# Tuning a nanobody against a bacterial DUF4248 protein

The target is a bacterial DUF4248 domain-containing protein.

Target sequence: MENSLNQNKVWGWGELALMYFPNISQKSATMQLLKWIRVSDELVGQLEKSGWHPGKKYLTPRQKDYIVGHLGEP

Starting nanobody, numbered sequentially along the chain: QVQLQESGGGLEQPGGSLRLSCATSGVTFRFPRIGWYRQAPGKQRELVATFILRRNIKYADFVEGRFTISRDNAKNTVYLQMNGLRPEDTAVYYCHALELSPDSFEETDYWGQGTQVTVSS

Predicted structure:
């Protein structure tokens, strides 16, 4: 269940954050998305195992799918 | 200010069931954690069950499959179905929600007033 967003698109980190937290600055949205991710040890673990770390500007499709799988569609 | 209101507590026999409700004044989706804690007299408050983000749930080990957390987002309400009640489940049960401020580093924990659950011995 990972498929209502464009699966083949390379997602910007800020782009995804603004979809979850619209109507605030991109800086605030990225900070908020990171804070939400860090609430879940499981999600942090999945992202780290896949090579993601804070500061990455782009998400692989797998990384985006992990985030959407835990948070739901934006 | 977010308000949390618990209901559904009461006196029950061992092996009995209760369903707790937590009505929230806001959309439950806005909380990266929302769930239930309990506190027995003379003990520290302890986790019972919580949603983590939207799709994951954590249960304390002592739950042993007896309790189920659920929610109805249309009603902004979180539930705890408690089956197989034991005297050691006697406690005040609190609804808890975590809010993360988008414009600061502040975290806010909201607590309800609590609802008493008593299981006779």
């Amino acid at each position: 269940m990972e498929n209502s967003l464009n699966q083949n698109k390379v997602w910007g980190w800020g782009e995804l954050a603004l979809m979850y937290f619209p109507n605030i600055s991109q800086k605030s949205a990225t900070m908020q998305l990171l804070k939400w991710i860090r609430v879940s040890d499981e999600l942090v673990g999945q992202l780290e195992k896949s090579g993601w770390h804070p500061g990455k500007k782009y998400l692989t499709p797998r990384q985006k799918d992990y985030i959407v799988g835990h948070l739901g569609e934006p | 200010q977010v308000q949390l209101q618990e209901s559904g507590g009461g006196l029950e026999q061992p092996g009995g069931s209760l369903r707790l409700s937590c009505a929230t004044s806001g959309v439950t989706f806005r909380f990266p954690r929302i769930g239930w804690y309990r506190q027995a007299p003379g003990k520290q408050r302890e986790l019972v069950a919580t949603f983590i983000l939207r799709r994951n749930i954590k249960y304390a080990d002592f739950v042993e499959g007896r309790f189920t957390i659920s929610r109805d987002n249309a009603k902004n309400t979180v539930y705890l179905q408690m089956n197989g009640l034991r005297p050691e489940d006697t406690a005040v049960y609190y609804c808890h929600a975590l809010e993360l401020s988008p414009d600061s580093f502040e975290e806010t924990d909201y607590w309800g007033q609590g609802t008493q659950v008593t299981v006779s011995s």

Every structure and change in binding described here is computed, not measured.

## Round 1: R33F+R55H

The binder's R33, in CDR1, lies against target V39 and hydrogen-bonds to its backbone. R55, in CDR2, touches target G69 and pairs backbone to backbone with H70.

Predicted affinity falls sharply, so the starting design remains the parent sequence. The variant has no reliable pose, leaving no contacts to show which substitution is responsible.

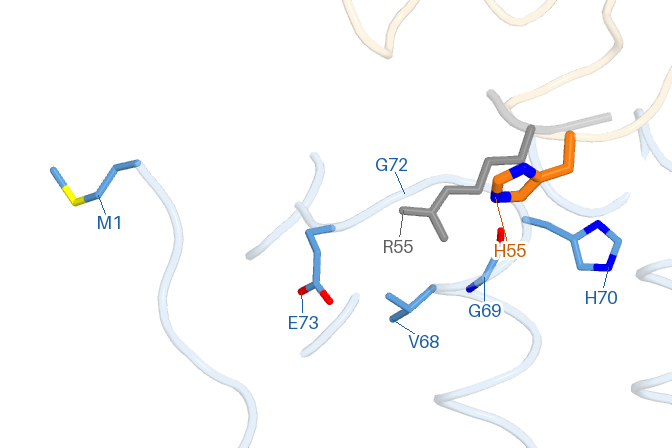
R55H near target G69, H70 and G72, with the old side chain gray, the new one orange and target residues blue. Throughout, dashed lines are the polar contacts of just the one model drawn; some don't hold up in repeat predictions, and the text doesn't count them.

## Round 2: R54Y+R55S+N56H

These CDR2 neighbors all hydrogen-bond to target H70, R54 and R55 through their backbones. R54 also touches target L71.

The modelled interaction is about as strong as before, and the parent sequence stays. Y54 and S55 keep the backbone pairing, with Y54 also reaching target G72 and S55 bonding to the backbone of G69. H56 switches to target E42. Reliance on main-chain bonds may explain why this stretch accepts such different side chains.

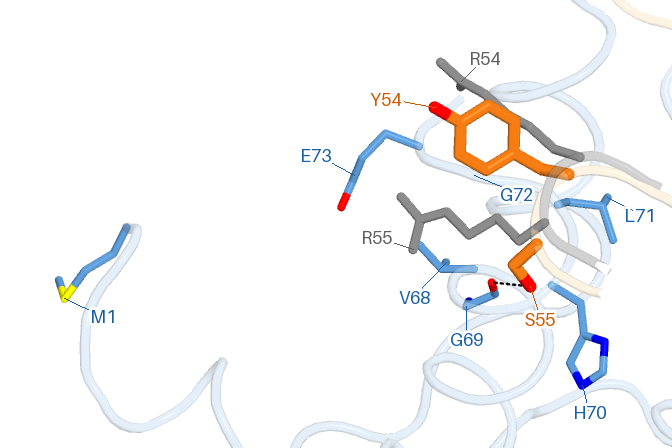
R54Y+R55S beside target G69, H70, L71 and G72.

## Round 3: R33S+R55A+N56K

The binder's R33 contacts target V39, while R55 and N56 bond to target H70.

Predicted affinity falls, and the set is dropped. S33 has no lasting contact, A55 only grazes H70, and K56 rests against H70 without a hydrogen bond. Looser contact in both CDR1 and CDR2 probably accounts for the decline.

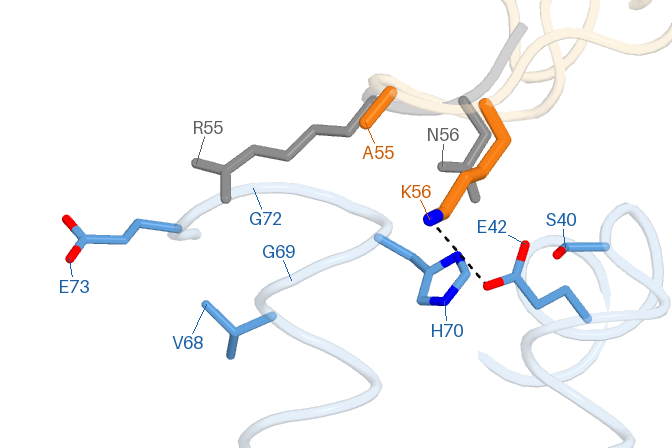
R55A+N56K near target E42, G69 and H70.

## Round 4: R33E+L53V+S101L

In CDR2, L53 nestles among target W36, V39, S40, H70 and L71. R33 sits on target V39, and the backbone of S101, in CDR3, bonds to target K35.

The modelled interaction gets much weaker, and nothing is kept. No dependable pose emerges. Valine may be too short to fill leucine's place, but the other substitutions could matter as much.

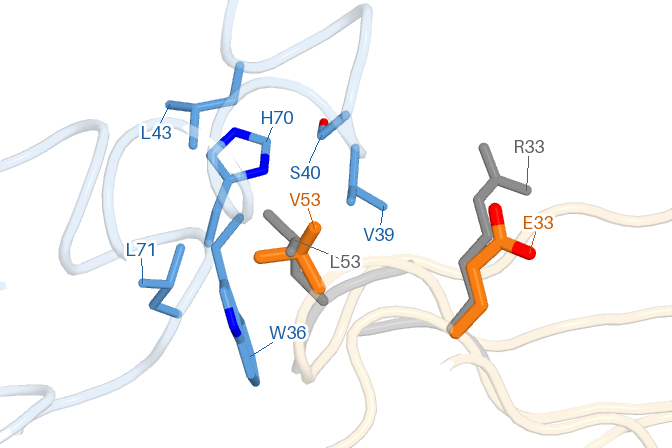
L53V+R33E laid onto the parent's pose, near target W36, V39, S40 and L71.

## Round 5: N56T+S101P

The binder's N56 hydrogen-bonds to target H70, and S101 uses its backbone to hold target K35.

Predicted affinity rises, making this the new parent sequence. T56 bonds to target E42, and P101 preserves the K35 bond. Nearby, the binder's P102 now meets target Q32 and D103 bonds to target S28, while F105 leaves target M31. Proline may stiffen CDR3 in a useful shape, though its effect cannot be separated from that of T56.

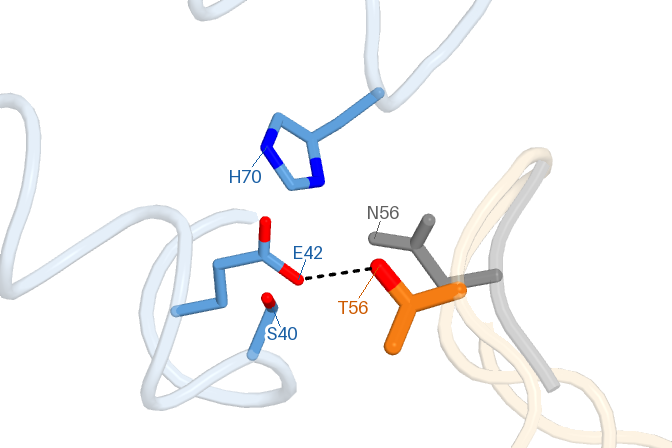
N56T with target S40, E42 and H70.

## Round 6: L53Y+L100F+P102S

L53 occupies the largely hydrophobic patch around target W36 and L71. In CDR3, L100 leans on target K35 and W36 and bonds through its backbone to Q32, which the binder's P102 also touches.

A large fall in predicted affinity rules this set out. Y53 adds hydrogen bonds to the target backbone at W36, I37 and S40, and F100 reaches V39, but S102 hardly meets Q32. The binder's R54 loses its H70 pairing, and P101 trades target K35 for Q32. The bulkier rings may push their neighbors out of register.

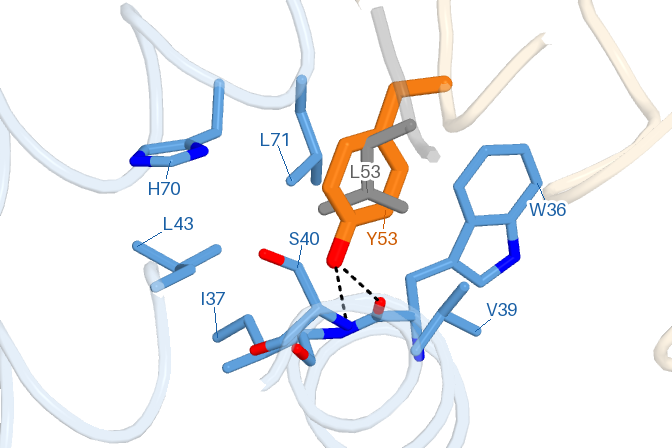
L53Y among target W36, I37, S40, H70 and L71.

## Round 7: P101D+P102V

Of these CDR3 prolines, P101 makes the backbone bond to target K35 and P102 rests on target Q32.

The modelled interaction weakens greatly, so both prolines stay. The variant cannot be placed with confidence. Removing adjacent prolines could leave the loop too flexible, but there are no contacts to confirm that.

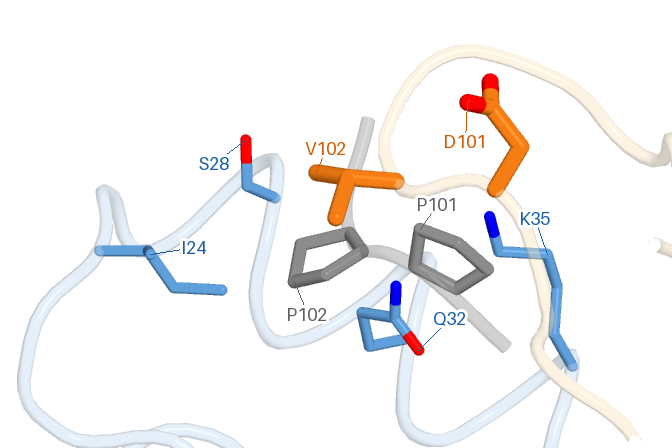
P101D+P102V near target I24, S28, Q32 and K35.

## Round 8: R33Q+L98T

Both positions face target V39. R33 touches it and bonds to its backbone, while L98 in CDR3 only brushes it.

Predicted affinity is essentially unchanged, and the parent sequence stands. Q33 skims V39, and T98 has no steady partner. Elsewhere, gains such as binder R30 meeting target W36 may offset losses such as binder D103 releasing target S28. The hydrogen bond from R33 looks dispensable.

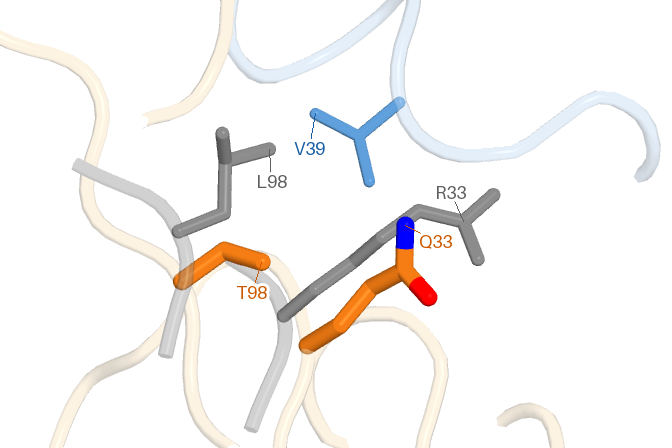
R33Q+L98T beside target V39.

## Round 9: L98V+L100Y

The binder's L98 makes glancing contact with target V39, while L100 lies across target K35 and W36 and bonds to Q32.

Predicted affinity drops steeply, and both leucines remain. V98 makes no stable contact. Y100 keeps leucine's partners and adds V39, but the binder's R33 and P101 lose their bonds to V39 and K35, respectively. As in round 6, a ring at 100 accompanies loss of the P101 bond to K35, which suggests crowding.

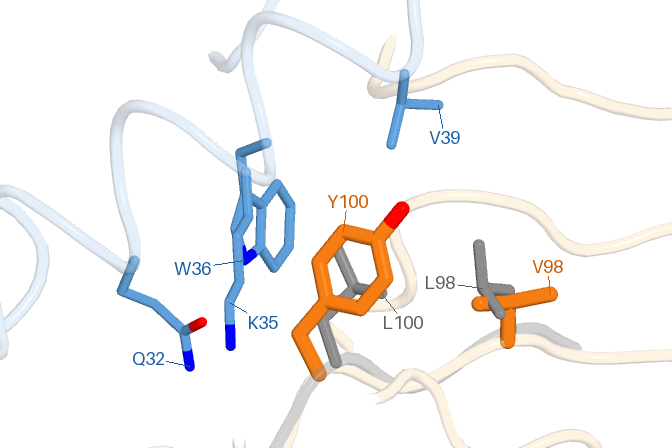
L98V+L100Y with target Q32, K35, W36 and V39.

## Round 10: R33L+P102V

In the parent sequence, R33 touches and hydrogen-bonds to target V39, and P102 contacts target Q32.

The modelled interaction gets stronger, and both substitutions carry forward. L33 sits against V39 without a hydrogen bond, V102 spans target I24 and Q32, and the binder's R55 settles against H70 and G72. Aliphatic side chains plausibly suit the nonpolar V39 and I24. Since P102V is accepted here, round 7 more likely suffers from P101D or from losing both prolines together.

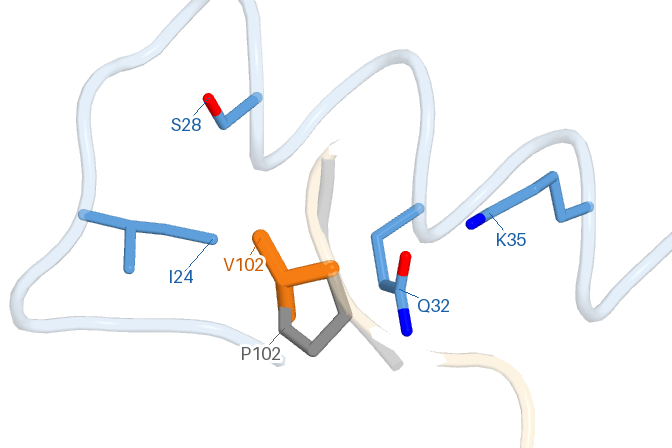
P102V near target I24, S28, Q32 and K35.

## Round 11: L53F+R55H+D103S

L53 fills the patch between target W36 and L71, R55 contacts target H70 and G72, and D103 bonds to target S28.

Predicted affinity falls far below that of the parent sequence, which is retained. With no trustworthy pose, the cause is uncertain, although phenylalanine may be too bulky at 53, as suspected for tyrosine.

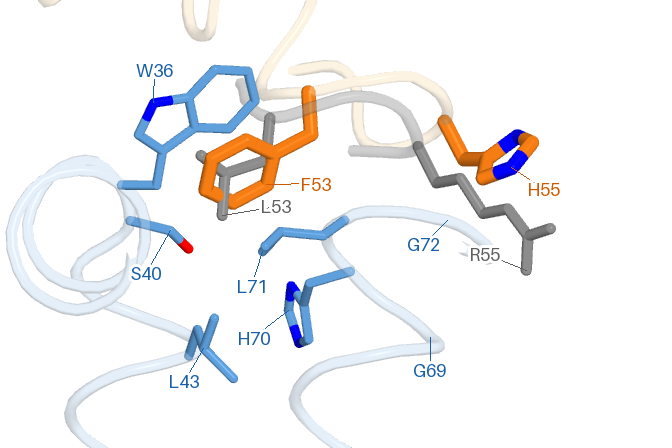
L53F+R55H among target W36, S40, H70 and L71.

## Round 12: L53T+R55H+D103L

The same binder positions change: L53 by target W36, R55 by H70, and D103 by S28.

Again the modelled interaction is far weaker, and the variant is discarded. Its pose is unresolved. Smaller and larger replacements for L53 have now all fared badly, hinting at a close fit for leucine. None comes alone, however, and every variant containing R55H also lacks a reliable pose.

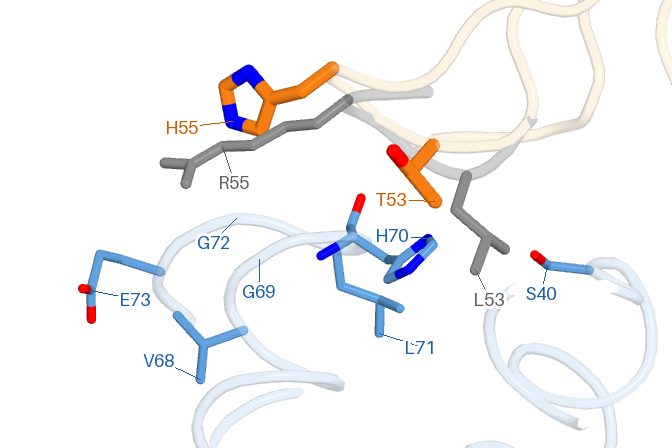
L53T+R55H laid onto the parent's pose, near target S40, G69, H70 and L71.

## Round 13: R54M+R55N+D109H

In the current parent sequence, R54 touches target L71, while R55 pairs with the backbone of target H70 and lies against H70 and G72. D109, in CDR3, has no regular target contact.

Predicted affinity climbs, and all three substitutions join the parent sequence. M54 keeps L71 and pairs with the H70 backbone, while N55 bonds to the backbone of target G69. The binder's R30 also gains target W36 and a bond to the backbone of E73. Methionine's flexible, nonpolar chain may suit L71. H109 still has no steady partner, so contacts cannot explain any part it plays.

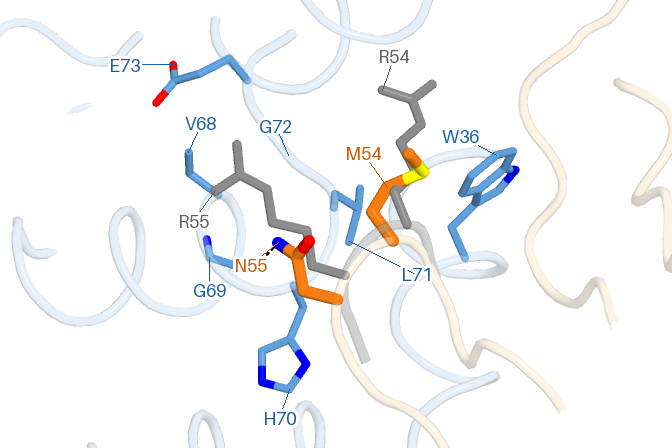
R54M+R55N with target W36, G69, H70, L71 and E73.

## Round 14: T56P+S104G

The binder's T56 now hydrogen-bonds to target H70, and the backbone of S104, in CDR3, bonds to target K35.

The result is a much weaker modelled interaction, and neither change is adopted. G104 preserves the K35 bond, but P56 merely brushes target E42 and H70. The binder's R30 loses E73, and L53 loses S40. Proline cannot donate a hydrogen bond and may distort CDR2, while glycine could loosen CDR3.

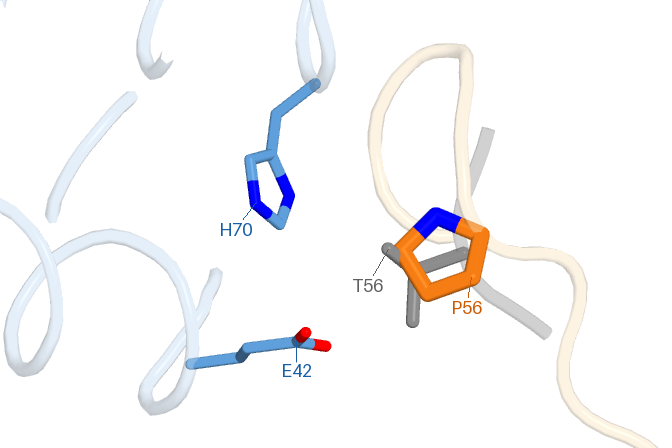
T56P beside target E42 and H70.

## Round 15: M54R+N55G+V102P

M54 contacts target H70 and L71, N55 bonds to the backbone of target G69, and V102 touches target I24.

Predicted affinity declines, leaving the parent sequence in place. R54 retains methionine's contacts and adds target G72, but G55 gives up the G69 bond and the binder's T56 lets go of H70. P102 meets target Q32 instead of I24. The lost hydrogen bonds and nonpolar contact are plausible causes.

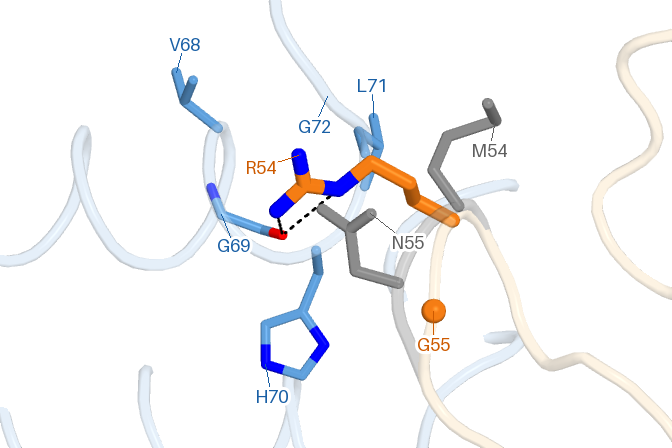
M54R+N55G along target G69, H70, L71 and G72.

## Round 16: P32A+I52R

P32, in CDR1, sits against target W36 and V39. I52, in CDR2, covers target V39 and S40.

The modelled interaction gets far weaker, and the pair is set aside. The binder shifts on the target, with A32 scarcely reaching W36 and R52 bonding to H70. Its R30 and F31 find new contacts, but L53 loses V39. Shrinking one nonpolar side chain and putting a charge on another probably breaks up the cluster around V39.

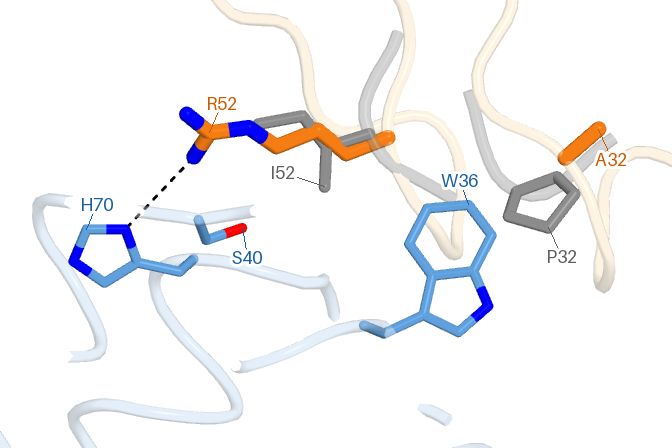
P32A+I52R near target W36, S40 and H70, with the old binder laid onto the new pose.

## What this target wants from a binder

The best design comes from round 13 and carries R33L+R54M+R55N+N56T+S101P+P102V+D109H. Its predicted affinity is far above the starting nanobody's, and its interface is modelled with confidence.

Final sequence: QVQLQESGGGLEQPGGSLRLSCATSGVTFRFPLIGWYRQAPGKQRELVATFILMNTIKYADFVEGRFTISRDNAKNTVYLQMNGLRPEDTAVYYCHALELPVDSFEETHYWGQGTQVTVSS

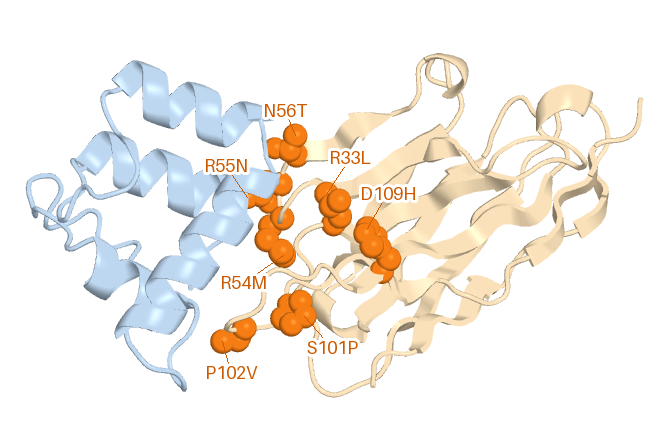
The whole final complex, with the target pale blue, the binder pale orange and side chains that differ from the start as orange spheres.

The predictions favor a compact nonpolar core over target W36 and V39, supplied by the binder's P32, L33, I52, L53 and L100, with R30 alongside reaching target W36 and E73.

Along target G69 to L71, they favor a CDR2 that keeps its hydrogen bonds. Position 54 pairs through its backbone and accepts several side chains, with methionine in the best design, while small polar N55 and T56 bond to G69 and H70. In CDR3, the preferred combination has P101 and S104 offering their backbones to target K35, a nonpolar V102 against target I24, and a polar D103 bonding to target S28.

The predictions disfavor variants that replace L53, put aromatic rings at 100, histidine at 55, proline at 56 or aspartate at 101, trim 55 to alanine or glycine, or combine alanine at 32 with arginine at 52. Every round changes several residues, so these preferences are firmer for the combinations than for any single substitution.